A histidine lies on a strand of the target, offering a ring that can either donate or accept a hydrogen bond, in a site that mixes charged side chains with leucines and isoleucines. The target is a putative phosphoenolpyruvate-dependent phosphotransferase system unit from Acholeplasmataceae.

Target sequence: MKNDLISKDTIFLDLVVKTKDELFLMMSEELFKLNKIESKEAFYESLKQRESIITTGIGDGIGIPHAKDKTVYHPFVAFIKIENGIEYEALDKKKVDLVFMLAVSENSERLHLEILANLSRHLLNEGFIKRLRNSSTVEETYEVLKEIESEVNFKK

Starting minibinder, 85 residues: MKKKDEEKIKKKLMKELEKLEKLIDKYASKIKDEEEREEVKKYIPVDIFYILDLLKNEPDVDKKKALRWVKLLRKQFEEKIKKQN

Computed backbone of the complex, before any changes:
């Protein structure tokens, strides 16, 4: 099977969680069940450790929690829509309802940054965000998210 | 859309990026946990600076939004440094 950055099985629409910590716990559990990570406990702690430095709630309802952890089998971006949003301590003080959870192996420093840069480029494009917010099925959402992956790298 | 206005926003972005870098360095210098300190020194600046350096000349990127993100981050690090005192 493919080791794609974006997969349909890591797209979660209309997720109901109450807190950022609940989001991290629930997603760690789900990613473990999907065989994306070896240890849900290690992944959860990695997410918390990164988040404790400064919030990944970058504004406009968007969160980009990320983990760099040796238990990650292959890099991925999970996409989560959170019904009604949650308090996230975001930079602009707004609730977060659109989450891009990035995971890479501990020894993938350059790849991590390349994925983050490419993701952020898309997040600063209003057309991309608008299409994601207007997508209502996993299929529609996947087709939009694939643009992140098909941008092979950030060109200079 | 004037070329002059775009250049002005890019200059403001670079200046705010410099301020943010200094604040992150200051904040990191007081962190006791070595793993956390290395994360802040190594990856948090690169999360921000790499993205913004890459994006400063991209025509489809909302540079005013990027500038707002940097200013919000700077404010957050100012608050974090205050709490370290």
């Amino acid at each position: 099977m493919k080791n794609d950055l974006i997969s349909k099985d890591t797209i979660f629409l209309d997720l109901v969680v109450k807190t950022k910590d609940e989001l991290f716990l629930m997603m760690s559990e789900e990613l473990f069940k999907l065989n994306k990570i070896e240890s849900k406990e290690a992944f959860y702690e990695s997410l918390k450790q990164r988040e404790s430095i400064i919030t990944t709630g970058i504004g406009d309802g968007i969160g980009i929690p990320h983990a760099k952890d040796k238990t990650v089998y292959h890099p991925f971006v999970a996409f989560i829509k959170i019904e009604n949003g949650i308090e996230y301590e975001a930079l602009d003080k707004k609730k977060v309802d659109l989450v891009f959870m990035l995971a890479v192996s501990e020894n993938s420093e350059r790849l991590h940054l390349e994925i983050l840069a490419n993701l952020s480029r898309h997040l600063l494009n209003e057309g991309f965000i608008k299409r994601l917010r207007n997508s209502s099925t996993v299929e529609e959402t996947y087709e939009v998210l694939k643009e992140i992956e098909s941008e092979v790298n950030f060109k200079k | 859309m004037k070329k002059k206005d775009e250049e002005k926003i890019k200059k403001k972005l670079m200046k705010e990026l410099e301020k943010l870098e200094k604040l992150i360095d200051k904040y990191a210098s007081k962190i006791k946990d070595e793993e956390e300190r290395e994360e802040v020194k190594k990856y948090i600046p690169v999360d921000i600076f790499y993205i913004l350096d890459l994006l400063k000349n991209e025509p489809d990127v909302d540079k005013k939004k990027a500038l707002r993100w940097v200013k919000l981050l700077r404010k957050q690090f100012e608050e974090k440094i205050k709490k370290q005192n």

The binder meets the target through its second and third helices and the loop between them. All structures and effects on binding described here are computed, not measured.

## Trial 1: positions 65 and 66

In a word, K to G at position 65 with A to I at position 66 is predicted to be worse, and by far. In the starting design, binder K65 forms salt bridges with target D60 and E126 and rests against L124, which binder A66 only grazes. The variant cannot be placed reliably on the target. Lost charge pairing, a helix loosened by glycine or crowding by isoleucine could each contribute.

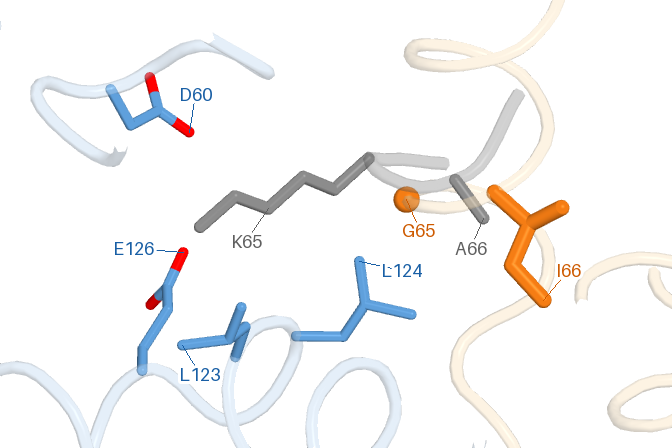
K to G at position 65 and A to I at position 66, with old side chains gray, new ones orange, and target D60, L123, L124 and E126 blue. Each close-up shows one of several predicted models, with close polar atoms joined by dashes; a bond that most other predictions lack is treated as absent in the text.

## Trial 2: positions 55 and 66

The variant with L to A at position 55 and A to L at position 66 brings no predicted gain or loss and is set aside. Shortening binder L55 removes its contact with target R121, while leucine at 66 skims target L124 much as alanine does. Neither position seems decisive here, unless the effects cancel.

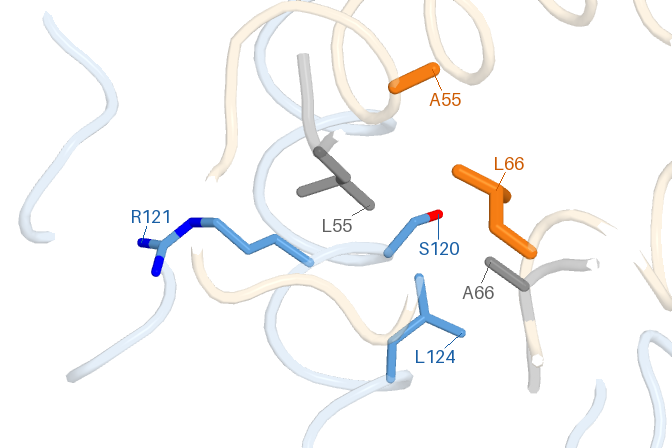
L to A at position 55 and A to L at position 66, with target S120, R121 and L124.

## Trial 3: position 42

With K to E at position 42, the modelled interaction is essentially undisturbed, and the starting design remains the current lead. The lysine brushes target E109, and the glutamate brushes target K68. Each finds an opposite charge, apparently too loosely to matter.

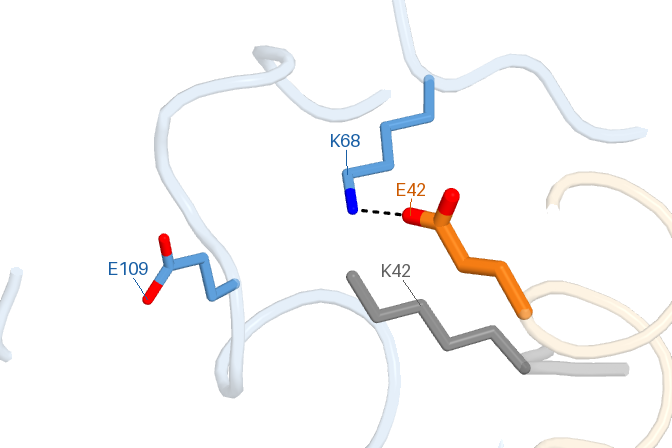
K to E at position 42, with target K68 and E109.

## Trial 4: position 80

With K to L at position 80, predicted binding surpasses that of the current lead, and the change is kept. The lysine hydrogen-bonds to the backbone of target I53 and lies against target I54, whereas the leucine hardly reaches I53, so local contacts do not explain the gain. It may arise further along the helix, where binder K65 gains a hydrogen bond to the backbone of target L123, and binder W69 gains one to target D60.

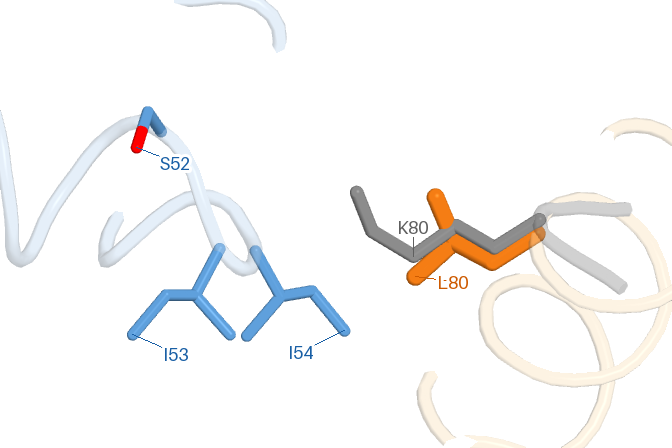
K to L at position 80, with target S52, I53 and I54.

## Trial 5: positions 44 and 48

Swapped into the current lead, I to V at position 44 and I to G at position 48 hardly alter predicted binding, and neither is kept. Binder I44 has no consistent contact in this lead, and valine only grazes target I53. Glycine gives up the faint contacts of binder I48 with target R50 and T55, so there seems little to lose.

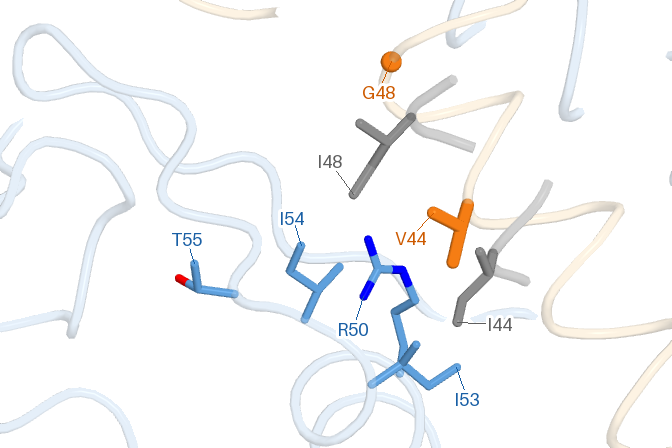
I to V at position 44 and I to G at position 48, with target R50, I53, I54 and T55.

## Trial 6: positions 39 and 51

For E to L at position 39 with I to T at position 51, the prediction in brief is far better, and both enter the current lead. Where the glutamate hardly meets target I53, leucine settles against I53 and Q49. Threonine keeps the isoleucine's contact with target L116 and adds A117. Binder K42 also gains a salt bridge to target E106 and a hydrogen bond to the backbone of target K68. Covering the nonpolar I53 is a plausible benefit, but the two changes are not tested apart.

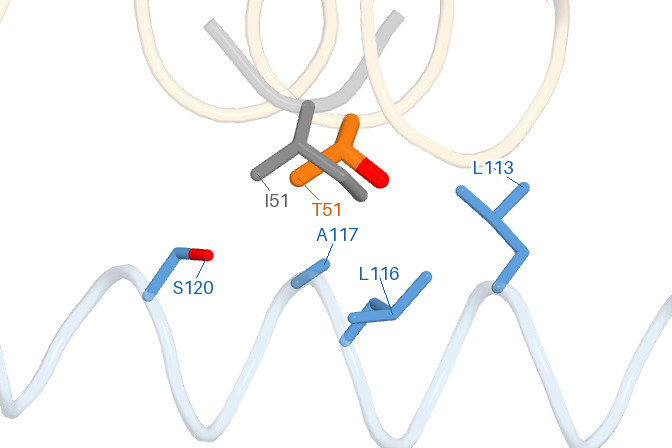
I to T at position 51, with target L113, L116, A117 and S120.

## Trial 7: positions 35 and 43

The variant with E to K at position 35 and Y to E at position 43 is dropped, as it is predicted to bind far worse. Neither side chain at 35 engages the target. Binder Y43 lies against target R50, I53, H66 and K68, and hydrogen-bonds to S46 and the K68 backbone. Glutamate forms a salt bridge with target K68 but comes near the like charge of E109, probably a poor exchange for the ring's broad fit.

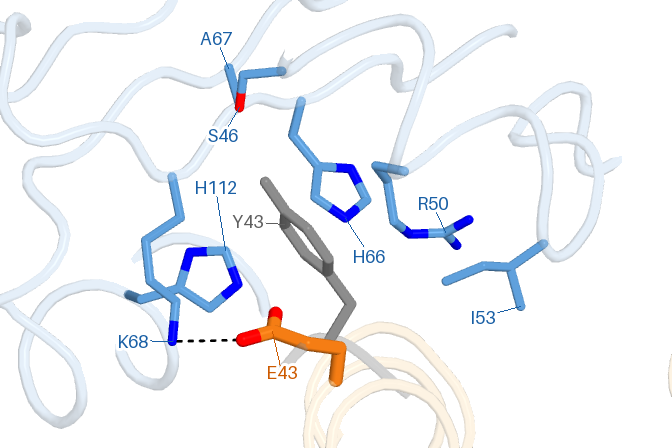
Y to E at position 43, with target S46, R50, I53, H66, A67, K68 and H112.

## Trial 8: positions 9 and 36

After I to V at position 9 and E to R at position 36, the predicted interaction is about as strong as before, and the current lead stands. Position 9, in the binder's first helix, makes no lasting target contact either way. Unlike the glutamate, arginine at 36 hydrogen-bonds to the side chain and backbone of target S52. Such bonds may add little when water can make them equally well.

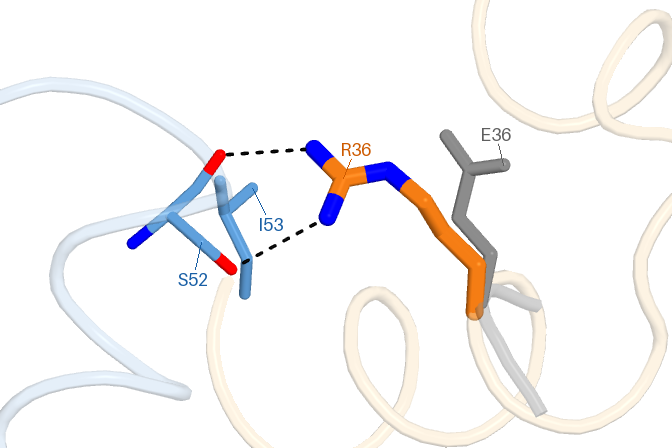
E to R at position 36, with target S52 and I53.

## Trial 9: position 47

With D to V at position 47, computed binding trails that of the current lead by a wide margin, and the change is discarded. Binder D47 forms a salt bridge with target R50, hydrogen-bonds to H66 and H112, and touches L116. Valine holds none of these contacts. The likely reason is that a small carboxylate can link the arginine and both histidines, whereas a hydrocarbon offers neither charge nor hydrogen bonds.

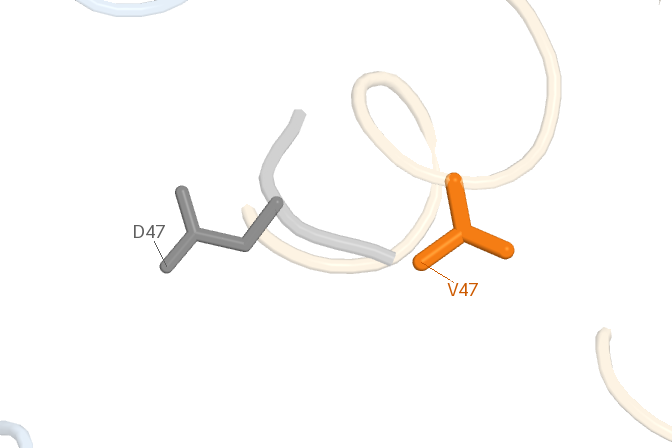
D to V at position 47, with the old binder laid onto the new pose and no target residue near enough to draw.

## Trial 10: positions 50 and 54

Introduced together, Y to Q at position 50 and L to I at position 54 boost predicted binding, and both join the current lead. The old and new side chains all rest against target L113, and the new isoleucine also reaches A117. Nearby, binder L55 gains contact with target L124. A closer fit to this nonpolar surface may explain the result, though the credit cannot be divided.

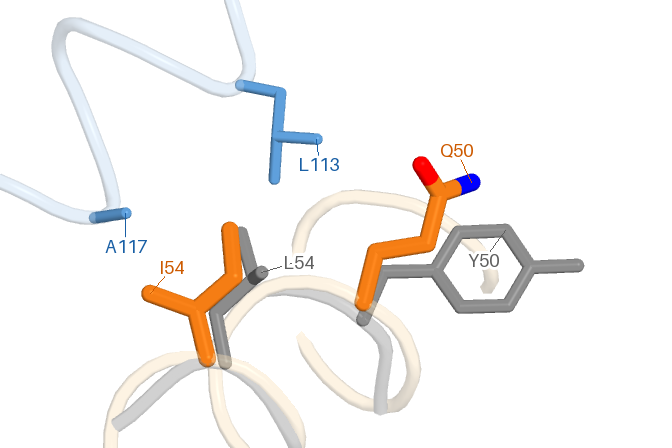
Y to Q at position 50 and L to I at position 54, with target L113 and A117.

## Trial 11: position 65

Put in one word, the prediction for K to I at position 65 is worse, so the lysine stays. Isoleucine still touches target L124 and E126 but cannot form the lysine's salt bridge with E126. Although neighbouring binder residues gain contacts with L124, this position appears to need a charged tip as well as a hydrocarbon stem.

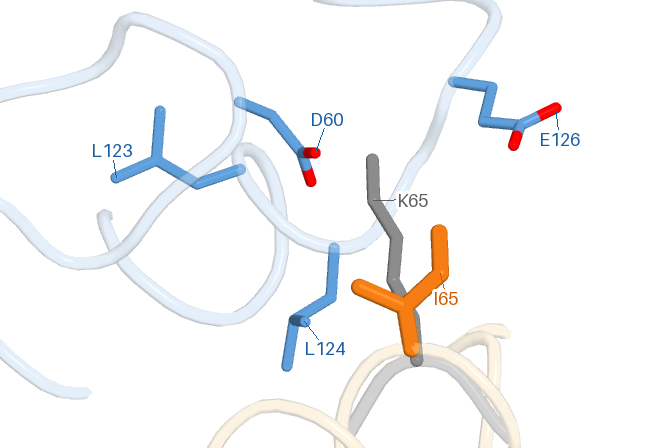
K to I at position 65, with target D60, L123, L124 and E126.

## Trial 12: position 35

The variant with E to K at position 35 alone shows neither gain nor loss in modelled binding and is not adopted. Neither residue holds a target contact. Although the current lead has since changed, this points to the replacement of binder Y43 as the cause of the loss in trial 7.

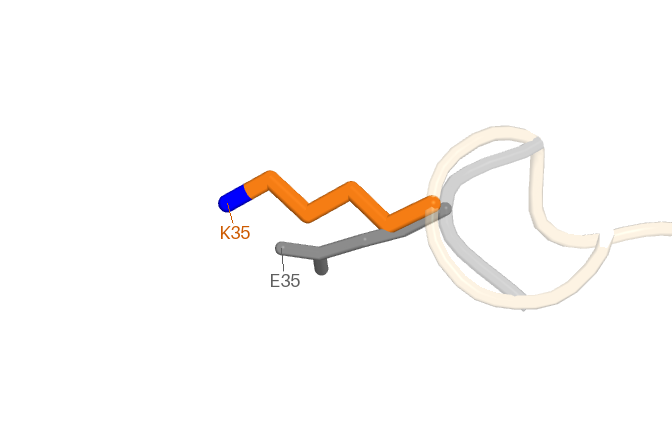
E to K at position 35, with no target residue near enough to draw.

## Trial 13: position 72

Owing to L to T at position 72, the predicted interaction is undermined, and the leucine is retained. Binder L72 spans L91 and D92 on a target loop, while the shorter, more polar threonine reaches only L91. The salt bridge from binder R68 to target D92 also disappears, suggesting that leucine helps seat the third helix against this loop.

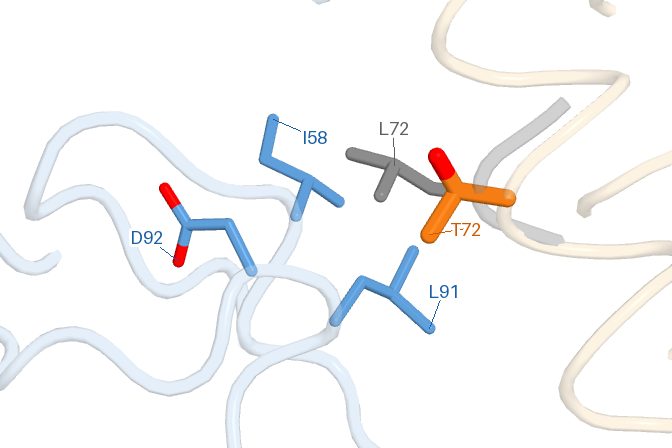
L to T at position 72, with target I58, L91 and D92.

## Trial 14: positions 39 and 76

With L to Q at position 39 and Q to F at position 76, expected binding falls far behind that of the current lead, and both are rejected. Glutamine at 39 only skims target Q49 and I53, and binder K42 loses contacts with target K68 and E106. Phenylalanine at 76 meets target I54 and L91, as its predecessor does. The pattern mirrors trial 6 and fits a preference for leucine at 39, but the bulkier ring at 76 may share the blame.

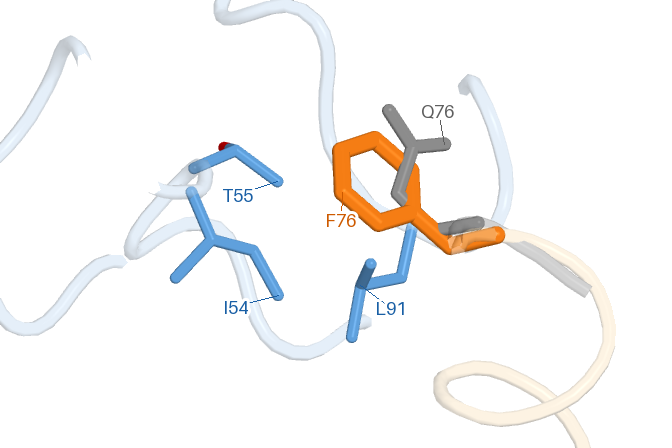
Q to F at position 76, with target I54, T55 and L91.

## Trial 15: positions 44 and 65

Placed in the current lead, I to F at position 44 and K to Q at position 65 impair predicted binding and are not carried forward. Both side chains at 44 lie against target I53. Glutamine at 65 keeps contact with target L124 but trades the E126 salt bridge for a hydrogen bond to D60. Lost charge would agree with trial 11, although binder D47 also loses its bond to target H112, and the phenylalanine may contribute.

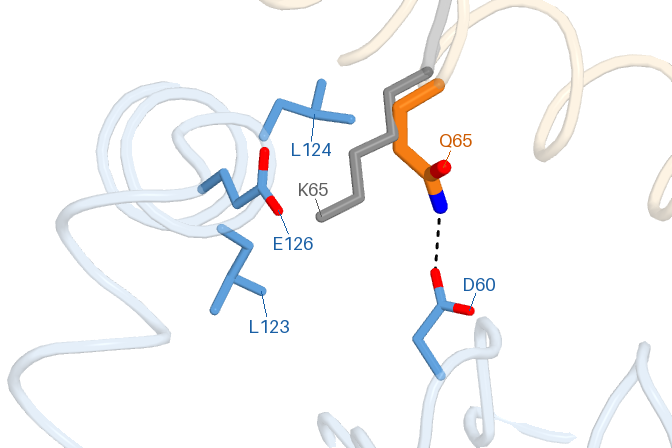
K to Q at position 65, with target D60, L123, L124 and E126.

## The resulting design

The best design is the one from trial 10, predicted to bind far better than the start. It carries E to L at position 39, Y to Q at position 50, I to T at position 51, L to I at position 54 and K to L at position 80.

Final sequence: MKKKDEEKIKKKLMKELEKLEKLIDKYASKIKDEEERELVKKYIPVDIFQTLDILKNEPDVDKKKALRWVKLLRKQFEELIKKQN

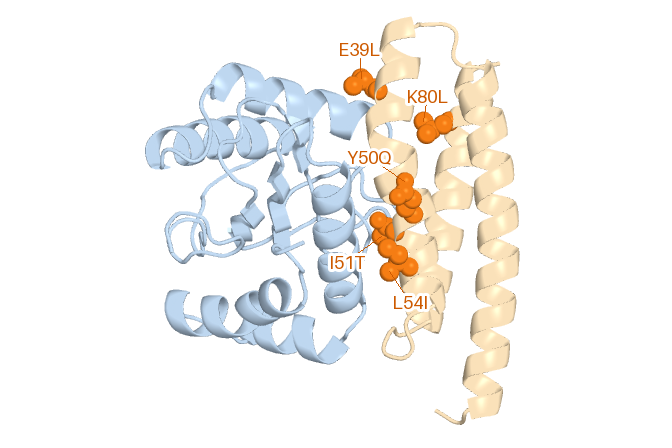
The final complex, with the target pale blue, the binder pale orange and side chains that differ from the start as orange spheres.

On the binder's second helix, the predictions favor aspartate at 47 to join target R50, H66 and H112, and tyrosine at 43 to cover target R50, I53, H66 and K68. Nonpolar contacts flank this pair, with leucine at 39 against target I53 and isoleucine at 54 against target L113 and A117. Support for those two comes only from paired changes, which also bring threonine at 51 and glutamine at 50.

On the third helix, the predictions favor lysine at 65 for target L124 and E126, and leucine at 72 for target L91 and D92. Between them, binder W69 covers target I58, L123 and L124, though no trial tests it. Leucine is preferred to lysine at 80, perhaps indirectly.

The changes to avoid, on these predictions, are those that remove the charge at binder position 47 or 65, replace the ring at 43 with an acid, or put a polar side chain at 72 and probably at 39. Changes at the fringe, such as at 35 and 36, are expected to achieve little even when they add hydrogen bonds.